Designing an antibody Fv against a bacterial Imm33-like domain-containing protein

Target, the Imm33-like domain-containing protein: MNDMVSERQQRICDKFDLPAQAPEPMVALAIGSLAQSPIYGTRVALPENGTISWFIHCGEHDDALDFYQPLHAEHLHEMLPQVLDYLALPSGAKFILDREGYEDVWLEV

Starting Fv, numbered sequentially along each chain: VH: QITLKESGPTLVKPTQTLTLTCTVSGFSVSRAAVHWIRQPPGKALEWLGVIHIDDRKVYNAAFMSRLTITKDNSKNQVVLTMNNMDPVDTATYYCARIKGGSEGFDYWGQGTLVTVSS VL: DIQMTQSPSSLSASVGDRVTITCKASQDIDDDLAWYQQKPGKAPKLLIYDASTRQTGVPDRFSGSGYGTDFTFTISSLQPEDIATYFCQQDYKNTITFGQGTKLEIK

Structure prediction before any mutation:
């Protein structure tokens, strides 16, 4: 039973014909990028002993080692609510969103 | 003021390649997806495809073997190329976009007639 | 592909009448449905998106409803300027298809 997937999250997965995968409680967020657009998300396969699959940033990506910070996903309600419905997309999924309704979701092979 | 404008009108012969340019102003093609849609005379609209802000393309399966959409962010233009044209491809061709907060096409070009005949 | 079937294909009504047009999707599309007005020689004009949300500047006599596969578009009191073809459009699973249209005429 996957009761950690919200109804809104399930609807996004259904829309794109992808199986739902419950998100981990933590994401990697580039907090310093939050004023920028668009919003990029990538869900990687969890590494062995890993607890974060989602990597989310806004605007330009930076290779700095401290670009992403671990964040409890519940903080996204305040910090970046636009991504919440997409967090049950499966490993290999990517999205590009903005704050005006732009939506692009696909599965990277 | 947001506008999209298709090049043309265009006359092509069967088997030739169609190229249409959509010139956009009032928003950047680097920040919005642009779609191509056509309407044969007296028939329903047919979605052809889209180019997204990251240059990723999605095409209608019915056309994907002969359809290419590209863009030039510096010119704010989107280009449709369709190979092997046939008289059944005669239609008005539109470029259009979906504005944020909407699931529908809120801005359309005026359309351009493409006629395919010998 | 998700097919959109509109009914009726044409319709005659008098000014002031209530007009109803339906679209049926071949599979569940949630509320990812839009309605358009198209006058001869013109590009389509968006009226309704997300099945029931009226686009800015669209008169409140235009409305939409539905979820899943069955959708309804209504003009509550037909006006002379409403002569046009009306059609639905779905945007589900990164595919877009349009209904064949309903030609609306004034008696």
């Amino acid at each position: 039973m996957n009761d950690m997937v919200s109804e809104r999250q399930q609807r996004i997965c259904d829309k794109f014909d992808l199986p739902a995968q419950a998100p981990e409680p933590m994401v990697a967020l580039a907090i310093g990028s939050l004023a920028q657009s668009p919003i990029y998300g990538t869900r990687v396969a969890l590494p062995e002993n890993g607890t974060i699959s989602w990597f989310i940033h806004c605007g330009e990506h930076d290779d700095a080692l401290d670009f992403y910070q671990p964040l409890h996903a519940e903080h996204l309600h305040e910090m970046l609510p636009q991504v919440l419905d997409y967090l049950a997309l499966p490993s290999g999924a990517k999205f590009i969103l903005d704050r005006e309704g732009y939506e692009d979701v696909w599965l990277e092979v | 003021q947001i506008t999209l404008k298709e090049s043309g009108p265009t006359l092509v012969k069967p088997t030739q390649t169609l190229t249409l340019t959509c010139t956009v102003s009032g928003f950047s093609v680097s920040r919005a997806a642009v779609h191509w849609i056509r309407q044969p005379p007296g028939k329903a609209l047919e979605w052809l495809g889209v180019i997204h802000i990251d240059d990723r393309k999605v095409y209608n399966a019915a056309f994907m073997s002969r359809l290419t959409i590209t863009k030039d962010n510096s010119k704010n233009q989107v280009v449709l190329t369709m190979n092997n044209m046939d008289p059944v491809d005669t239609a008005t061709y539109y470029c259009a976009r979906i504005k944020g907060g909407s699931e529908g096409f809120d801005y359309w070009g005026q359309g351009t007639l493409v006629t395919v005949s010998s | 592909d998700i097919q959109m079937t509109q009914s009726p294909s044409s319709l005659s009504a008098s000014v002031g009448d209530r007009v109803t047009i339906t679209c049926k999707a071949s599979q569940d599309i949630d509320d990812d449905l839009a309605w358009y007005q198209q006058k001869p020689g013109k590009a389509p004009k968006l009226l309704i998106y997300d099945a029931s949300t009226r686009q800015t500047g669209v008169p409140d006599r235009f409305s939409g409803s539905g979820y899943g596969t069955d959708f309804t578009f209504t003009i509550s009191s037909l006006q002379p300027e409403d002569i046009a073809t009306y059609f639905c459009q779905q945007d589900y699973k990164n595919t877009i298809t349009f209904g064949q249209g309903t030609k609306l005429e004034i008696k």

The structures here were predicted, and every binding outcome was inferred from them rather than measured.

1. The first variant combined heavy-chain A32V + light-chain N94S. Ala32 had grazed target Tyr102, while Asn94 lay against target Phe16 and hydrogen-bonded to the backbone of target Val105. Relative to the parent (the best design so far), the pair was predicted to be strongly deleterious and was dropped. No reliable binding pose emerged. Serine may have been too short to replace asparagine, though valine could also have contributed.

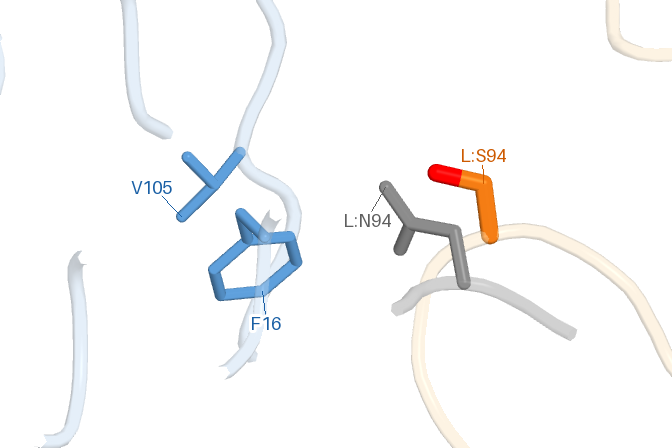
Light-chain N94S beside target Phe16 and Val105, with the old side chain gray, the new one orange and target residues blue. Here and below, any dashes link polar atoms that lie close in one sampled model; only those that persist from model to model count as bonds in the text.

2. Light-chain Y92G removed a side chain that rested against target Asp14 and Lys15 and hydrogen-bonded to their backbone. This replacement was predicted to be strongly deleterious, so tyrosine stayed. The Fv could not be placed with confidence, suggesting that it depended on the ring's packing or the hydroxyl's bonds.

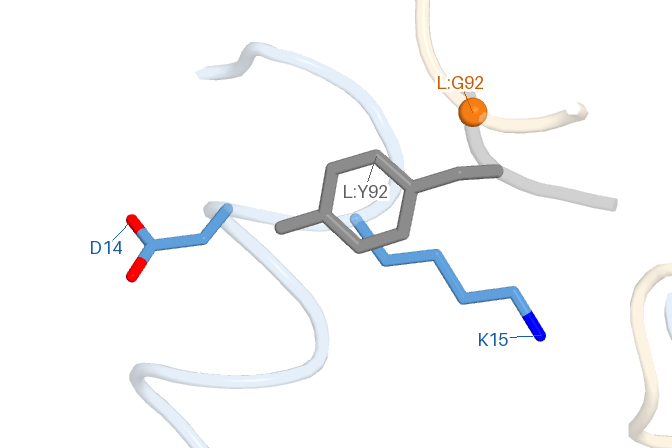
Light-chain Y92G beside target Asp14 and Lys15.

3. Heavy-chain A33G + K99P altered residues that only brushed target Tyr102 and Glu100, respectively. Predicted to be highly deleterious, the variant was discarded. Its pose was uncertain, and such slight contacts hardly explain the loss. Glycine loosens a backbone and proline restricts it, so either might have reshaped a loop.

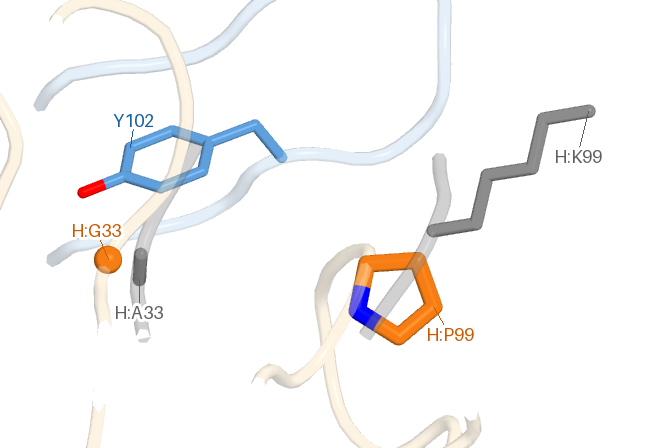
Heavy-chain A33G + K99P with target Tyr102.

4. Heavy-chain R31W + D54Y exchanged charges for aromatic rings. Arg31 had hydrogen-bonded to the backbone of target Ser37, and Asp54 touched target Ile96 near the like-charged target Asp104. The combination was predicted to be strongly deleterious, and the parent was retained. No dependable complex resulted, perhaps because of the added bulk or the loss of arginine's bond.

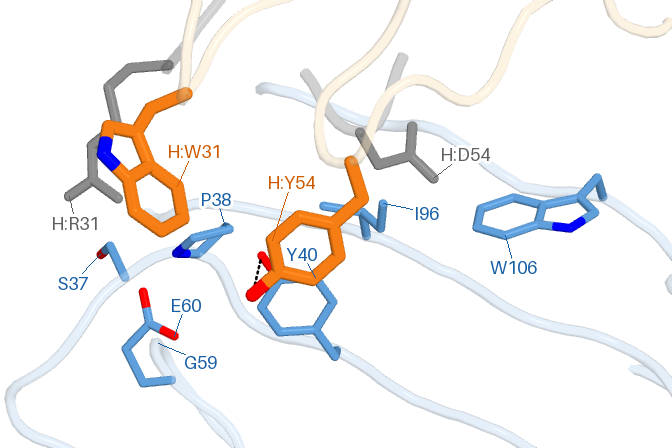
Heavy-chain R31W + D54Y among target residues including Ser37, Pro38, Ile96 and Trp106.

5. Heavy-chain A32M + light-chain N94G changed the alanine bordering target Tyr102 and the asparagine contacting target Phe16 and Val105. The effect was predicted to be severely deleterious, and neither was kept. The binding mode was unresolved. Glycine cannot supply asparagine's side-chain contacts, but crowding by methionine was also plausible.

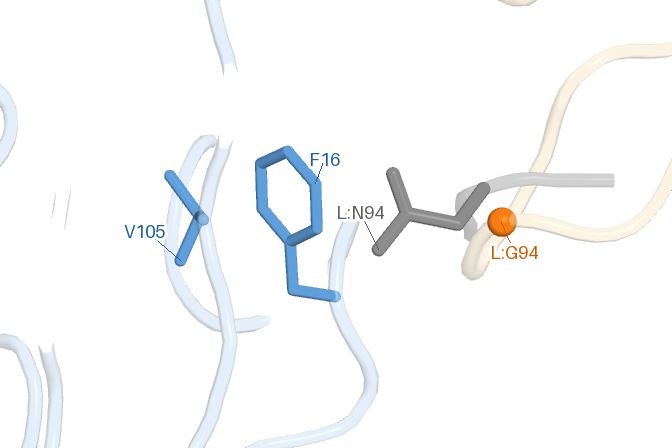
Light-chain N94G beside target Phe16 and Val105.

6. Heavy-chain D54R + light-chain K93S reversed the charge near target Ile96 and Asp104 and removed a lysine. That lysine had lain against target Lys15 and Asp17, sharing a backbone hydrogen bond with the former and a salt bridge with the latter. The pair was predicted to be strongly deleterious and was set aside. No trustworthy pose remained, so any gain from charge reversal may have been outweighed by arginine's bulk or the missing bridge.

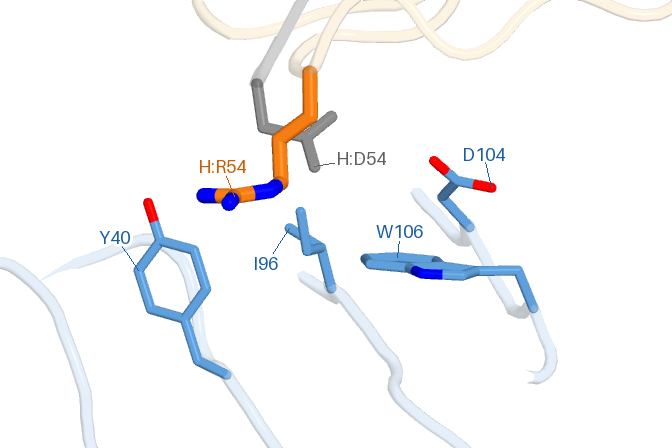
Heavy-chain D54R with target Tyr40, Ile96, Asp104 and Trp106.

7. In heavy-chain I53Y + light-chain D32Q, the original isoleucine had nestled among target Pro38, Ile96 and Tyr102, its backbone hydrogen-bonded to that tyrosine. The aspartate had formed a salt bridge with target Lys15. These replacements were predicted to be highly deleterious and were rejected. Placement became uncertain, possibly because tyrosine overfilled the hydrophobic patch or glutamine lacked the needed charge.

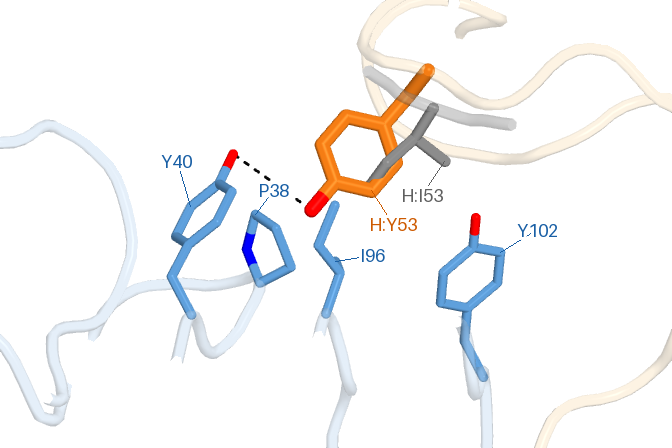
Heavy-chain I53Y with target Pro38, Tyr40, Ile96 and Tyr102.

8. Light-chain K93S + N94L changed neighbors that together engaged target Lys15, Phe16, Asp17 and Val105. The variant was predicted to be strongly deleterious, leaving the parent in place. It had no convincing pose. Serine cannot form a salt bridge and leucine's side chain cannot hydrogen-bond, so lost polar contacts were a likely cause.

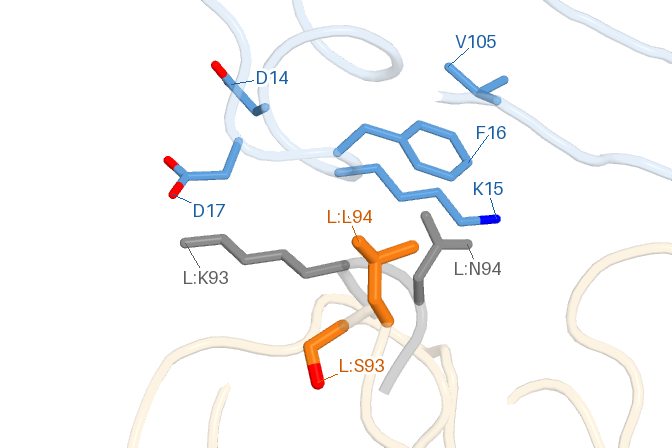
Light-chain K93S + N94L with target Asp14 through Asp17 and Val105.

9. Heavy-chain A32M + D54F enlarged the alanine near target Tyr102 and the aspartate against target Ile96. Together they were predicted to be severely deleterious and were not adopted. The complex was poorly defined. Removing a negative charge near target Asp104 was apparently not enough, and either larger residue may have fitted badly.

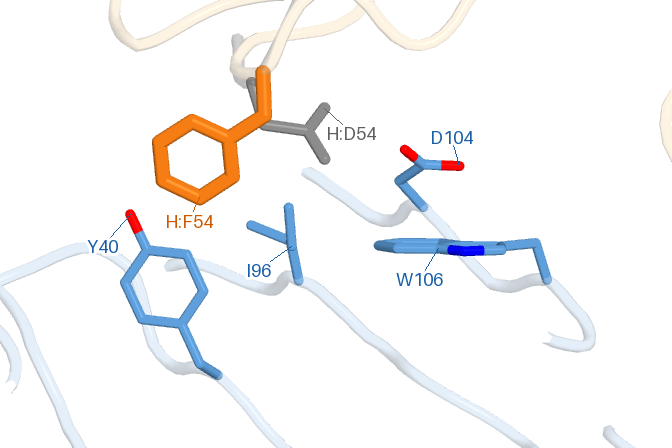
Heavy-chain D54F with target Tyr40, Ile96, Asp104 and Trp106.

10. Heavy-chain R56Y + light-chain D30F replaced an arginine that salt-bridged target Asp104 and leaned on target Trp106, and an aspartate that skimmed target Arg11. The pair was predicted to be strongly deleterious and was dropped. No pose was credible. Losing arginine's bridge seemed the likelier cause, although this variant did not isolate it.

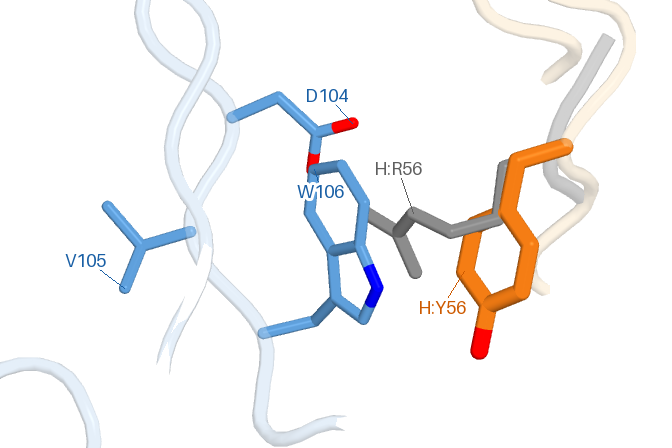
Heavy-chain R56Y, laid onto the parent's pose, with target Asp104, Val105 and Trp106.

11. Heavy-chain I53M changed the residue seated among target Pro38, Ile96 and Tyr102. It was predicted to be roughly neutral, and isoleucine was retained. Methionine touched the same residues and preserved the backbone hydrogen bond to target Tyr102. The patch apparently accepted either of these similarly sized nonpolar side chains.

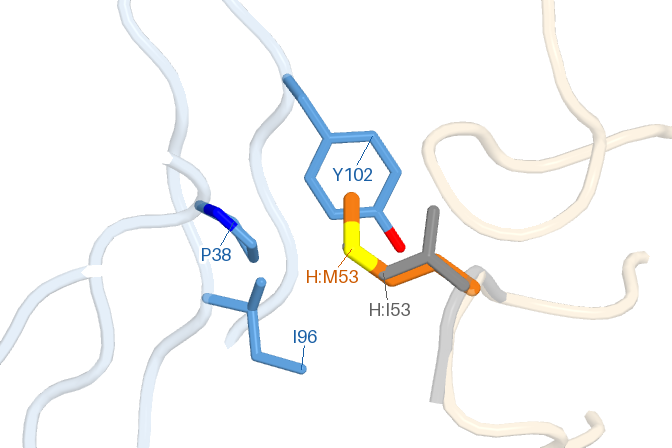
Heavy-chain I53M with target Pro38, Ile96 and Tyr102.

12. Heavy-chain G100Y + G101A added side chains to CDR-H3. The first glycine had lightly touched target Glu100, Gly101 and Tyr102, and the second shared a backbone hydrogen bond with target Glu100. The variant was predicted to be highly deleterious and was discarded. The Fv found no reliable position. The loop may have needed glycine's flexibility at one site, or lacked room for the ring.

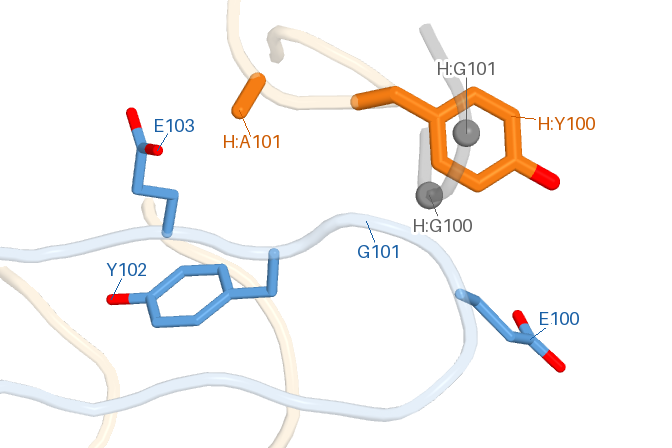
Heavy-chain G100Y + G101A with target Glu100 through Glu103.

13. Light-chain Y92W replaced the tyrosine that covered target Asp14 and Lys15 and hydrogen-bonded to their backbone. Tryptophan was predicted to be beneficial, and this variant became the parent. The indole lay against both residues without those hydrogen bonds. Taken with the glycine result, this suggested that broad aromatic packing mattered more than the hydroxyl.

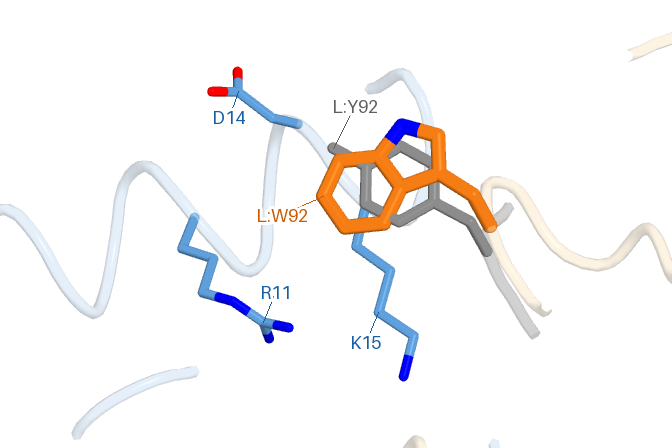
Light-chain Y92W with target Arg11, Asp14 and Lys15.

14. Heavy-chain G101K + light-chain D91E came next. In the new parent, the glycine shared a backbone hydrogen bond with target Gly101, and the aspartate scarcely reached target Lys15. The pair was predicted to be strongly beneficial and was carried forward. Lysine kept the backbone bond, hydrogen-bonded to target Tyr86 and lay along target Gly101 and Glu103. Glutamate, although near the like-charged target Glu103, formed a salt bridge with target Lys15, while light-chain Asp32 lost its own bridge to that residue. Longer reach probably helped, but neither replacement can be credited alone.

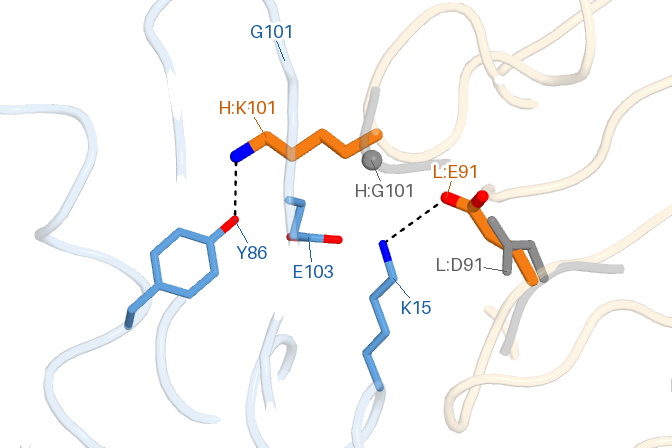
Heavy-chain G101K + light-chain D91E with target Lys15, Tyr86, Gly101 and Glu103.

15. Heavy-chain R56L changed only the arginine that paired with target Asp104 and rested on target Trp106. Leucine was predicted to be strongly deleterious, so arginine stayed. Confidence in the pose was lost, implying that a shorter nonpolar group could not substitute for arginine's charge and reach.

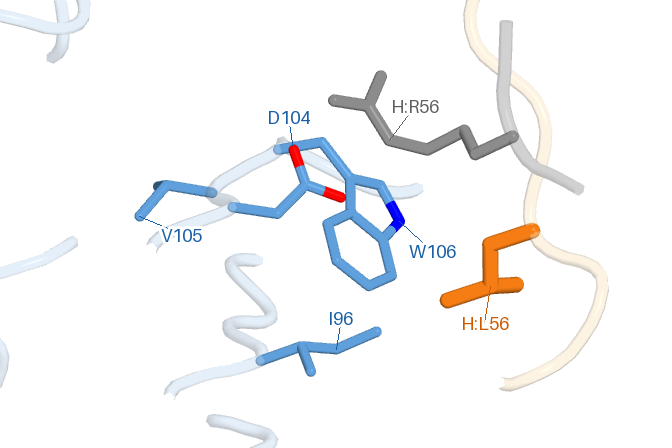
Heavy-chain R56L with target Ile96, Asp104, Val105 and Trp106.

16. Heavy-chain D54I + light-chain D32Y replaced two aspartates. The first touched target Ile96 near target Asp104, and the second now salt-bridged target Arg11. The variant was predicted to be deleterious and was not kept. Isoleucine contacted target Ile96 and Trp106, while tyrosine hydrogen-bonded to target Arg11 and lay against it and target Lys15. However, target Lys15 lost its hydrogen bond to heavy-chain Ser102 and its bridge to light-chain Glu91, and light-chain Asn94 no longer rested on target Phe16. These losses, with the bridge to target Arg11, probably outweighed the new packing.

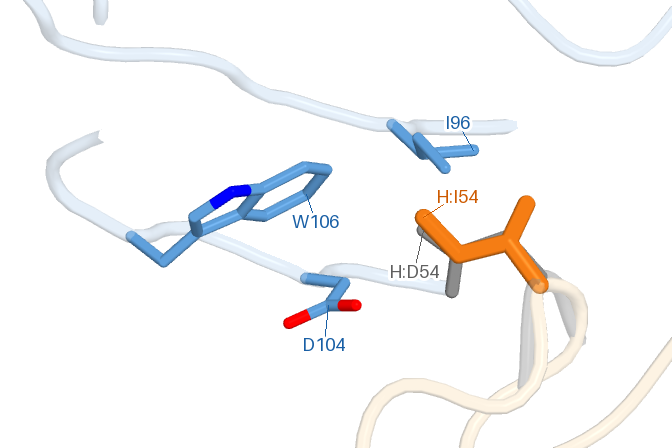
Heavy-chain D54I with target Ile96, Asp104 and Trp106.

The best design carried heavy-chain G101K + light-chain D91E + light-chain Y92W, together predicted to be strongly beneficial relative to the start.

Final sequence: VH: QITLKESGPTLVKPTQTLTLTCTVSGFSVSRAAVHWIRQPPGKALEWLGVIHIDDRKVYNAAFMSRLTITKDNSKNQVVLTMNNMDPVDTATYYCARIKGKSEGFDYWGQGTLVTVSS VL: DIQMTQSPSSLSASVGDRVTITCKASQDIDDDLAWYQQKPGKAPKLLIYDASTRQTGVPDRFSGSGYGTDFTFTISSLQPEDIATYFCQQEWKNTITFGQGTKLEIK

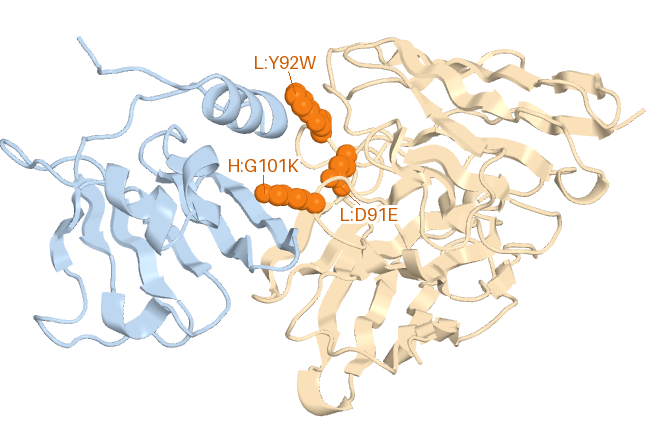
The final complex, with the target pale blue, the Fv pale orange and side chains that differ from the start as orange spheres.

In the heavy chain, the predictions favored arginine at 56 against target Asp104 and Trp106, and isoleucine or methionine at 53 on the target's Pro38, Ile96 and Tyr102 patch. Heavy-chain His52, never varied, also hydrogen-bonded to that tyrosine. In the light chain, they favored a large aromatic at 92, preferably tryptophan, over target Asp14 and Lys15. Heavy-chain Lys101 and light-chain Glu91 were favored as a pair, reaching target Tyr86 and Lys15. The preferred model also kept light-chain Asp30 and Asp32 at target Arg11, light-chain Lys93 at target Asp17, and light-chain Asn94 against target Phe16.

The predictions argued most clearly against leucine at heavy-chain 56 and glycine at light-chain 92. Larger residues at heavy-chain 32 or 54, and replacements at light-chain 32, 93 or 94, were also disfavored, but only in pairs, so their individual costs remain uncertain.